Engineer: The target is a Pumilio-family RNA binding repeat protein from Rhabditida.

Its sequence is: MESIDESLQLEILREMEGHVLKCVKDQNGNHVVQKVIEKVKPERLQFIINTFTKNGPDTITQLSMHPYGCRVIQRVLEHCSEEQKRPVLEALHANMSTLIVDQYGNYVVQHVIEHGSNQDRDRIVQESTTSYSIDDEGSVCELRRAENVGYS

The starting minibinder is: PSSSSFSSREELRELLEELRFAIMPYFMGKILDFGDDEEDAEKKKYYVAEYKKLKKIIDKLIELL

Predicted starting complex, target first:
């Protein structure tokens, strides 16, 4: 019938509600959040996704540049449903130029490149090269993952 | 205002709230690390009970402030 483990999982989820962001940024709590994302059915994770996305893209961007938050974002990209990941991916795209150069955010971007859809990979390429602004202008340099091919 | 007693009460509340938050990831982390066999199921029940007991005590202390 009902699994005792499922009942315990629901208790854990209930205790986490209201504390998700604090847990994600906590030295111990981020591991709990990651483990929950790994072990719990995606449909019971919606409250976590909602916490990350309800106020626009800034929360996802902030977490992706956080030493513990970036790991949690990667677990979301690995274990949540495609419907749940889409708003997370859209938030990442909204601030891609900032994430690409960040010491933690770049690993979130690499994760999307390696495991994401062709559409998301193509968008990242365009978002990266657009950040350079290569018009006759001056090829100012550099920076991001140069795997970009300068476009004009 | 002096506040020393007022300040101490607010400070105690903050410490209790911090403690209440701190016990949650510790106990939940322990519970999530256990496996599915019967010995681990008993350990999970024990840690859930201890968490609830501690949280109840902390909540009551906060309420008494």
């Amino acid at each position: 019938m009902e699994s005792i483990d499922e009942s315990l999982q629901l208790e854990i989820l209930r205790e986490m509600e209201g504390h998700v962001l604090k847990c994600v940024k906590d030295q111990n709590g981020n591991h709990v959040v990651q483990k929950v994302i790994e072990k719990v059915k995606p449909e019971r994770l919606q409250f976590i996704i909602n916490t990350f996305t309800k106020n626009g893209p800034d929360t996802i961007t902030q977490l992706s540049m956080h030493p513990y938050g970036c790991r949690v974002i990667q677990r979301v990209l690995e274990h949540c449903s495609e419907e749940q990941k889409r708003p997370v991916l859209e938030a990442l795209h909204a601030n891609m130029s900032t994430l690409i150069v960040d010491q933690y955010g770049n690993y979130v971007v690499q994760h999307v490149i390696e495991h994401g859809s062709n559409q998301d990979r193509d968008r990242i390429v365009q978002e990266s090269t657009t950040s350079y602004s290569i018009d006759d202008e001056g090829s100012v340099c550099e920076l991001r993952r140069a795997e970009n091919v300068g476009y004009s | 205002p002096s506040s020393s007693s007022f300040s101490s009460r607010e400070e105690l509340r903050e410490l209790l709230e911090e403690l209440r938050f701190a016990i949650m990831p510790y106990f939940m982390g322990k519970i999530l690390d256990f496996g599915d066999d019967e010995e681990d199921a008993e350990k999970k029940k024990y840690y859930v009970a201890e968490y609830k007991k501690l949280k109840k005590i902390i909540d009551k202390l906060i309420e008494l402030l």

Analyst: All the structures and binding effects we discuss are predictions, not measurements.

Engineer: What does M28I, in the binder's first helix, do?

Analyst: It is a predicted gain. Methionine lies against the target's I12 and V32, and isoleucine keeps both while adding M16. Nearby, binder M24 picks up target E15, and binder D33 forms a salt bridge to target K39. The compact, branched side chain probably fits this hydrophobic patch better than flexible methionine. This design becomes the parent sequence.

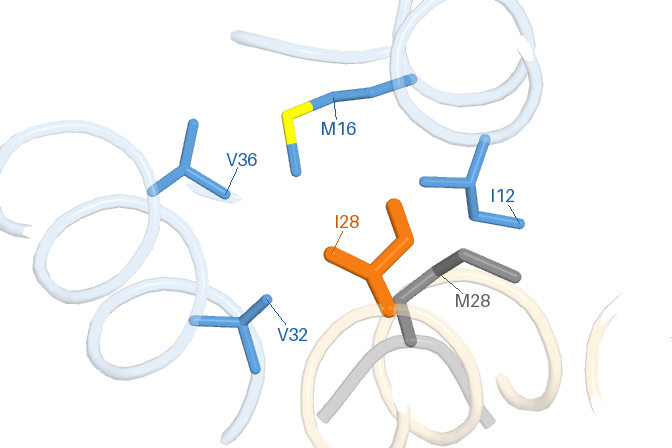
M28I is shown with target I12, M16, V32 and V36, with the old side chain in gray, the new one in orange and target residues in blue. Only one of the repeated predictions is pictured each time, with dashes for its possible hydrogen bonds; only those that persist from model to model count as bonds in the text.

Engineer: What about F21Y/L32F in the first helix, together with K55R in the second?

Analyst: That design ranks far worse. In the parent sequence, F21 rests on target K22, C23 and D26, and K55 on target E15. Binder L32 meets target K35 and V36, with a backbone hydrogen bond to K39. The mutant cannot be placed reliably on the target. Larger side chains may crowd the interface, but no single mutation can be blamed.

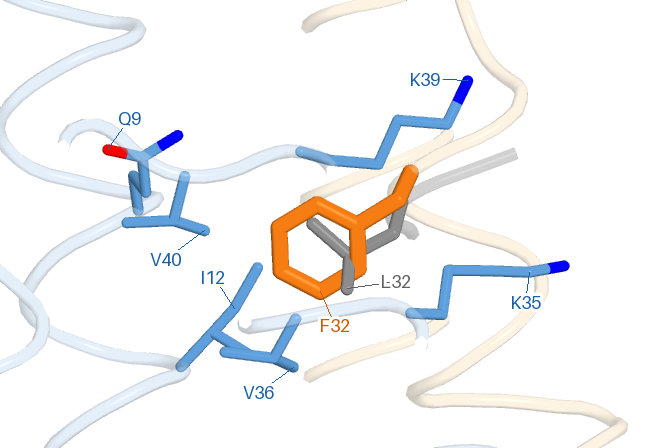
L32F is shown with target Q9, I12, K35, V36, K39 and V40.

Engineer: And I31T, in the first helix?

Analyst: It is expected to hurt. Isoleucine sits against target I12, while the threonine design has no dependable bound arrangement. A smaller, more polar side chain is plausibly a poor partner for that hydrophobic residue.

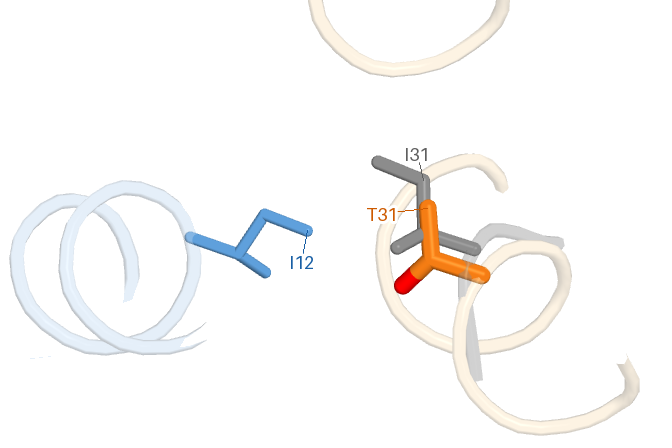
I31T appears beside target I12.

Engineer: How does K44A/K52M/L61Q, all in the second helix, fare?

Analyst: It ranks about the same, so the parent sequence stays. A44 gives up lysine's salt bridge to target D5 and only grazes L8. M52 loses the bridge to target E11 but lies along E11 and E15. Position 61 makes no lasting contact either way. These salt bridges may contribute little, though the mutations could also offset one another.

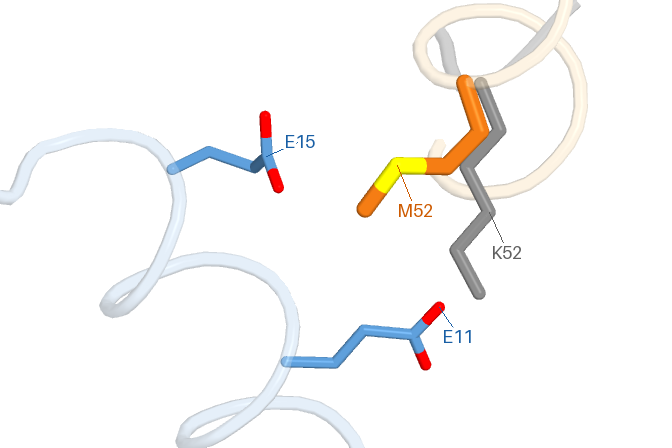
K52M is drawn with target E11 and E15.

Engineer: What happens with P25V, in the first helix?

Analyst: The result is a large predicted gain. Proline touches target V32, whereas valine settles against N28 and G29. Glycine has no side chain, so it may leave room for a small nonpolar group to nestle close. Valine also restores the backbone NH that proline lacks, which could steady the helix. The gain comes even though binder M24 loses target M16 and C23, and binder D33 loses its bridge to target K39. P25V joins M28I in the parent sequence.

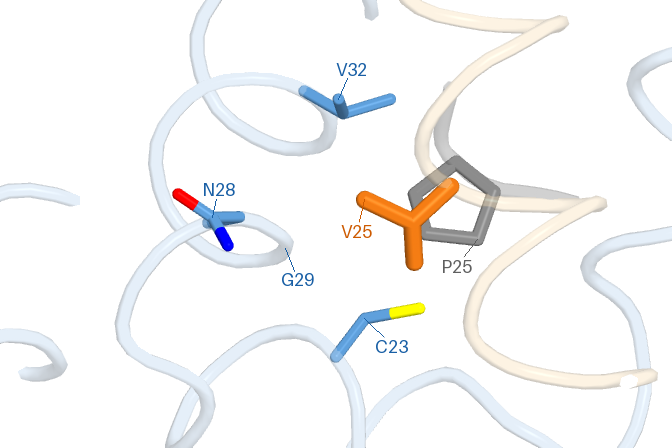
P25V is shown with target C23, N28, G29 and V32.

Engineer: What does A41K do in the second helix?

Analyst: It is computed to be neutral and is not kept. Alanine has no regular contact, and lysine merely brushes target M1 and D5. Bringing a positive charge near that aspartate is apparently not enough to matter.

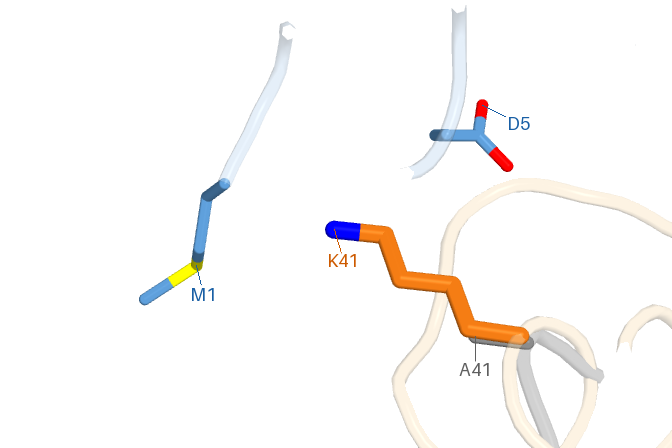
A41K appears with target M1 and D5.

Engineer: And S5G, near the binder's N-terminus?

Analyst: The ranking hardly moves, and the parent sequence keeps serine. Neither residue engages the target, so this end of the first helix seems able to tolerate glycine's flexibility.

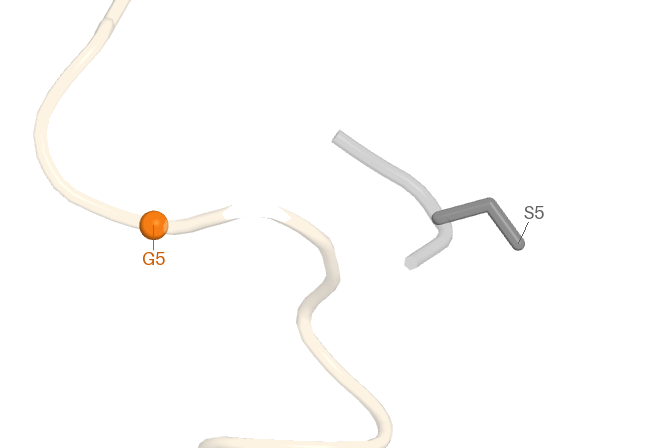
S5G is shown with the old binder overlaid on the new pose and no target residue close enough to draw.

Engineer: How about M24K/L32Y/V48I, spanning both helices?

Analyst: By the model, it is far less likely to bind. In the parent sequence, M24 touches target E15 and H19, L32 engages target K35, V36 and K39, and V48 meets target L8. The mutant has no trustworthy placement to compare with. Both designs with an aromatic residue at binder position 32 fare badly, which hints at limited room, but each carries other mutations too.

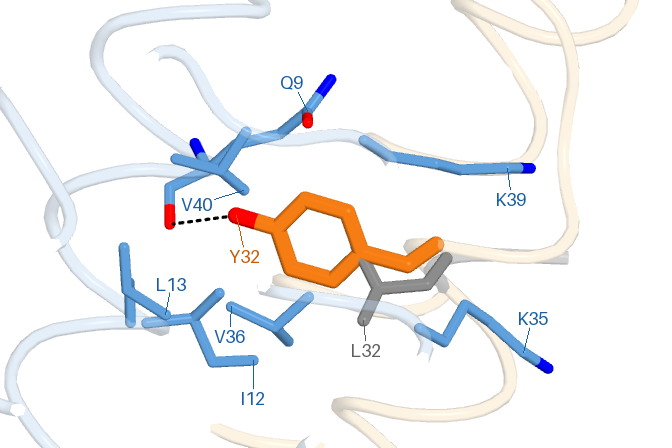
L32Y is drawn with target Q9, I12, L13, K35, V36, K39 and V40.

Engineer: What is the prediction for F21H?

Analyst: It is computed to be strongly unfavorable. Phenylalanine spans target K22, C23 and D26, while histidine reaches only K22 and C23. The smaller, more polar ring probably does a poorer job of covering the cysteine and the hydrocarbon portion of the lysine. Even a charged residue can offer a nonpolar surface along its side chain.

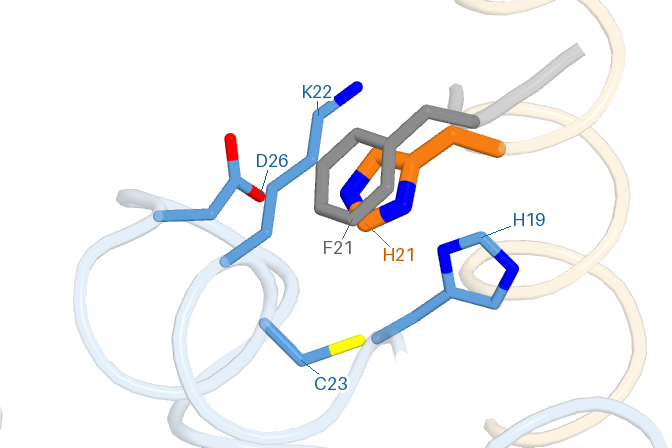
F21H is shown with target H19, K22, C23 and D26.

Engineer: And Y51N, in the second helix?

Analyst: That is a predicted loss. Tyrosine both hydrogen bonds to target E15 and lies against it. Asparagine keeps a hydrogen bond but loses the packing, which suggests that the ring contributes something a polar group alone cannot replace.

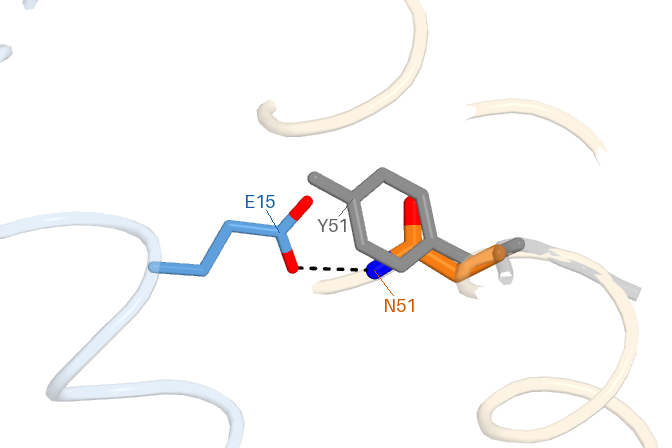
Y51N appears beside target E15.

Engineer: Where does M24Q/V48Y/K52R land?

Analyst: It ranks worse than the parent sequence. Q24 trades methionine's packing against target E15 and H19 for a hydrogen bond to the E15 backbone. Y48 keeps valine's contact with target L8, adds E11 and I12, and hydrogen bonds to E11. R52 moves its salt bridge from target E11 to E15, and binder L32 loses target V36. The new hydrogen bonds may not repay the cost of taking polar groups out of water, but the mutations cannot be judged separately.

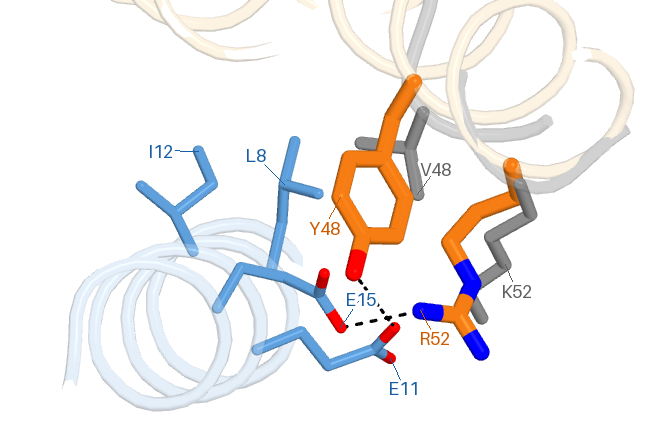
V48Y/K52R is drawn with target L8, E11, I12 and E15.

Engineer: What about D36G, in the loop between the helices?

Analyst: No real change is expected, so the parent sequence stays as it is. The aspartate sits near the like-charged target D5, and glycine has no steady contact. Any repulsion there seems weak, perhaps because water screens it.

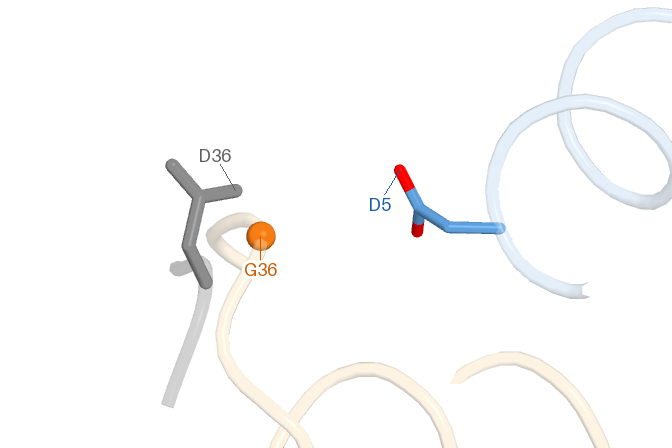
D36G is shown with target D5.

Engineer: How does L32P, late in the first helix, turn out?

Analyst: It is expected to hurt badly. Leucine's contacts with target K35 and V36 vanish, along with the backbone hydrogen bond to K39, and proline forms nothing lasting in their place. The binder also shifts: its F21, M24 and I28 lose target D26, H19 and M16, respectively. Binder R20 gains a salt bridge to target E15 and binder F21 reaches target H19, evidently without making up the difference. Proline probably distorts the helix as well as removing a useful side chain.

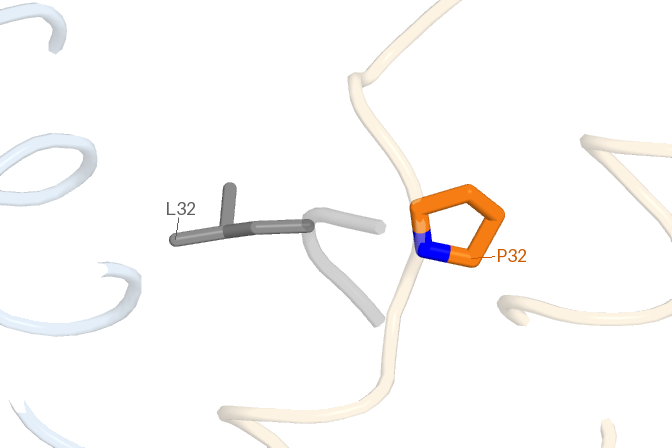
L32P is shown with the old binder superimposed on the new pose and no target residue near enough to draw.

Engineer: And F21E/I28Y/K44H?

Analyst: That brings a large predicted loss. The parent sequence has F21 on target K22, C23 and D26, I28 on target I12, M16 and V32, and K44 paired with target D5. The mutant's position is too uncertain to read contacts from. Glutamate could be repelled by target D26, and tyrosine could overfill the hydrophobic patch, but these are guesses about mutations made together.

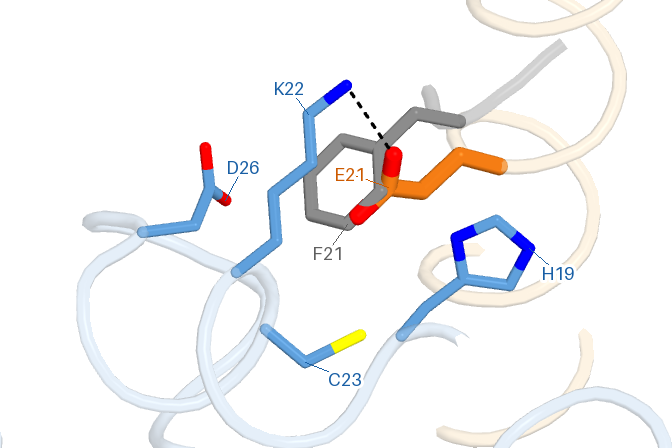
F21E appears with target H19, K22, C23 and D26.

Engineer: What does V25D do?

Analyst: The design ranks far worse. Aspartate keeps valine's contact with target N28 but loses G29. The hydrogen bonds from binder L32 to target K39 and from binder Y51 to target E15 also disappear. Binder M24 moves from target H19 to M16, and binder D33 regains its bridge to target K39. Aspartate has a backbone NH just as valine does, so simply replacing proline is not enough. The site seems to prefer a nonpolar side chain to a negative charge.

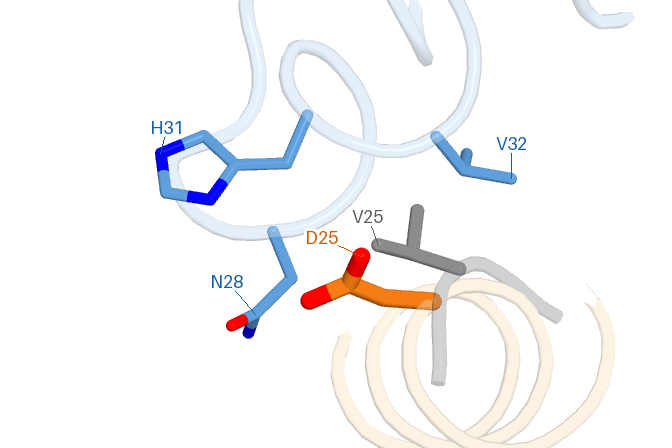
V25D is shown with target N28, H31 and V32, with the old binder overlaid on the new pose.

Engineer: What comes of S3L/D36G/V48F?

Analyst: It is computed to be favorable. Valine at 48 touches only target L8, while phenylalanine spreads over L8, E11, I12 and E15. Position 3 stays out of the interface, and G36 removes the negative charge near target D5. Binder K44 gains target L8, and binder K52 switches its bridge from target E11 to E15, while binder M24 and L32 lose target E15 and V36, respectively. Broader coverage by the ring is a plausible explanation, since D36G alone is neutral, but no design isolates V48F. All three mutations enter the parent sequence.

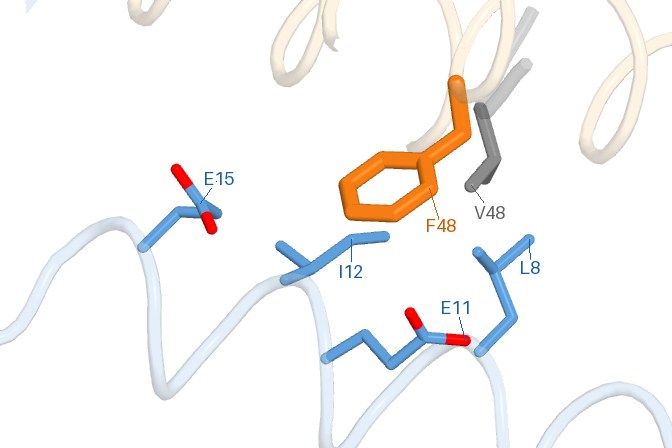
V48F is drawn with target L8, E11, I12 and E15.

Engineer: How about F34L, in the loop?

Analyst: By the model, it is about as likely to bind, and it is not carried forward. Neither side chain keeps in contact with the target, which fits the lack of an effect.

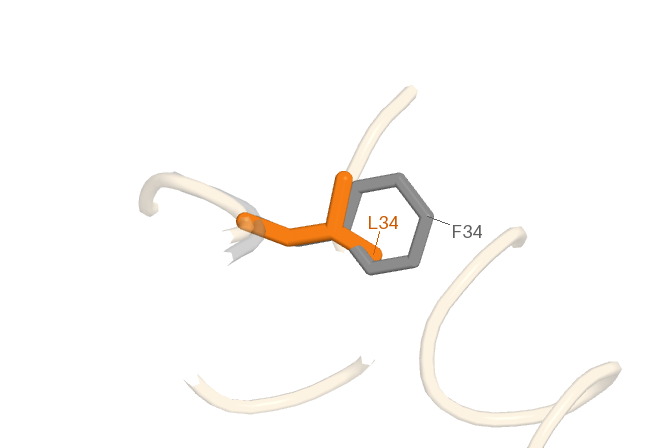
F34L is shown with no target residue close enough to draw.

Engineer: And A22R/D37S/L61K, in the first helix, loop and second helix?

Analyst: Together they are expected to hurt. Alanine at 22 has no steady partner, and arginine forms a salt bridge with target D26. Positions 37 and 61 remain off the interface. Binder F21 gains target H19, while binder K44 loses target L8. These contacts do not readily explain the loss, but they show that an added salt bridge is no guarantee of a better design.

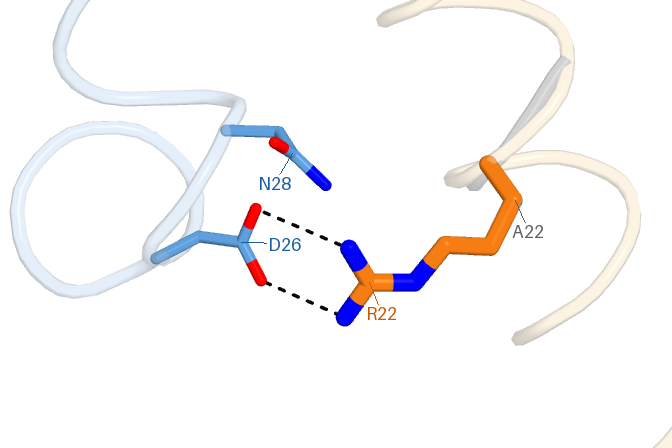
A22R appears with target D26 and N28.

Engineer: What is the effect of E18P, in the first helix?

Analyst: It is computed to be unfavorable. Glutamate forms a salt bridge with target K22, and proline has no stable contact. The cost could come from the lost charge pair, from proline disturbing the helix, or both.

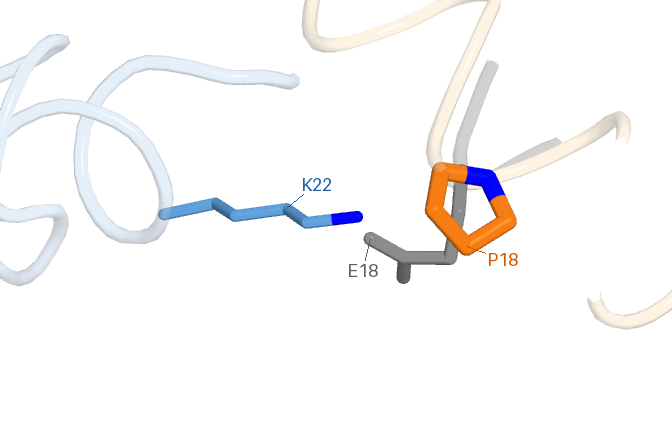
E18P is shown beside target K22.

Engineer: Which design is best overall?

Analyst: The one carrying S3L/P25V/M28I/D36G/V48F. It ranks far better than the start, and its interface is predicted with confidence.

Its sequence is: PSLSSFSSREELRELLEELRFAIMVYFIGKILDFGGDEEDAEKKKYYFAEYKKLKKIIDKLIELL

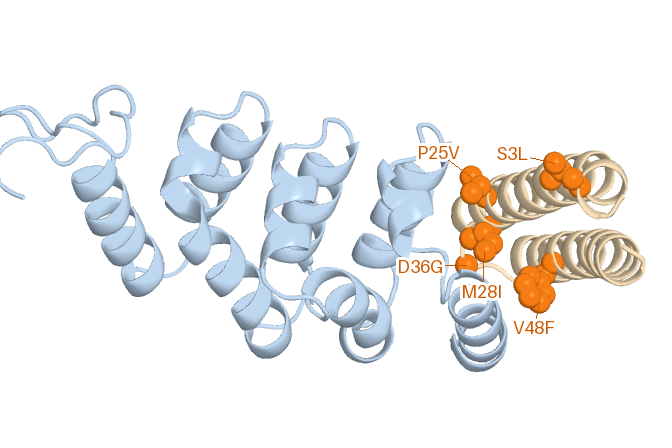
The final complex shows the target in pale blue and the binder in pale orange, with side chains that differ from the start as orange spheres.

Engineer: So what does this target want from a binder?

Analyst: The predictions favor a nonpolar face along the binder's first helix. That means phenylalanine at 21 across target K22, C23 and D26, a small hydrophobic valine at 25 against target N28 and G29, and branched isoleucine at 28 among target I12, M16 and V32. Isoleucine at 31 covers target I12, and leucine at 32 rests on target K35, with a backbone hydrogen bond to K39. Methionine at 24 meets target H19, though it is never varied alone.

On the second helix, they favor tyrosine at 51 for both packing and hydrogen bonding with target E15 and, less certainly, phenylalanine at 48 over target L8, E11, I12 and E15. Around this core, binder E18, D33, K44 and K52 pair with target K22, K35, D5 and E15, respectively, but the case for salt bridges is weaker than the case for well-fitted packing.

The predictions argue against polar replacements at binder positions 21, 25 and 31, a small side chain at 51, and proline at 18, 25 or 32. Aromatic residues at 28 or 32 are also suspect, although they appear only alongside other mutations. Single mutations at the fringe or away from the interface are expected to change little.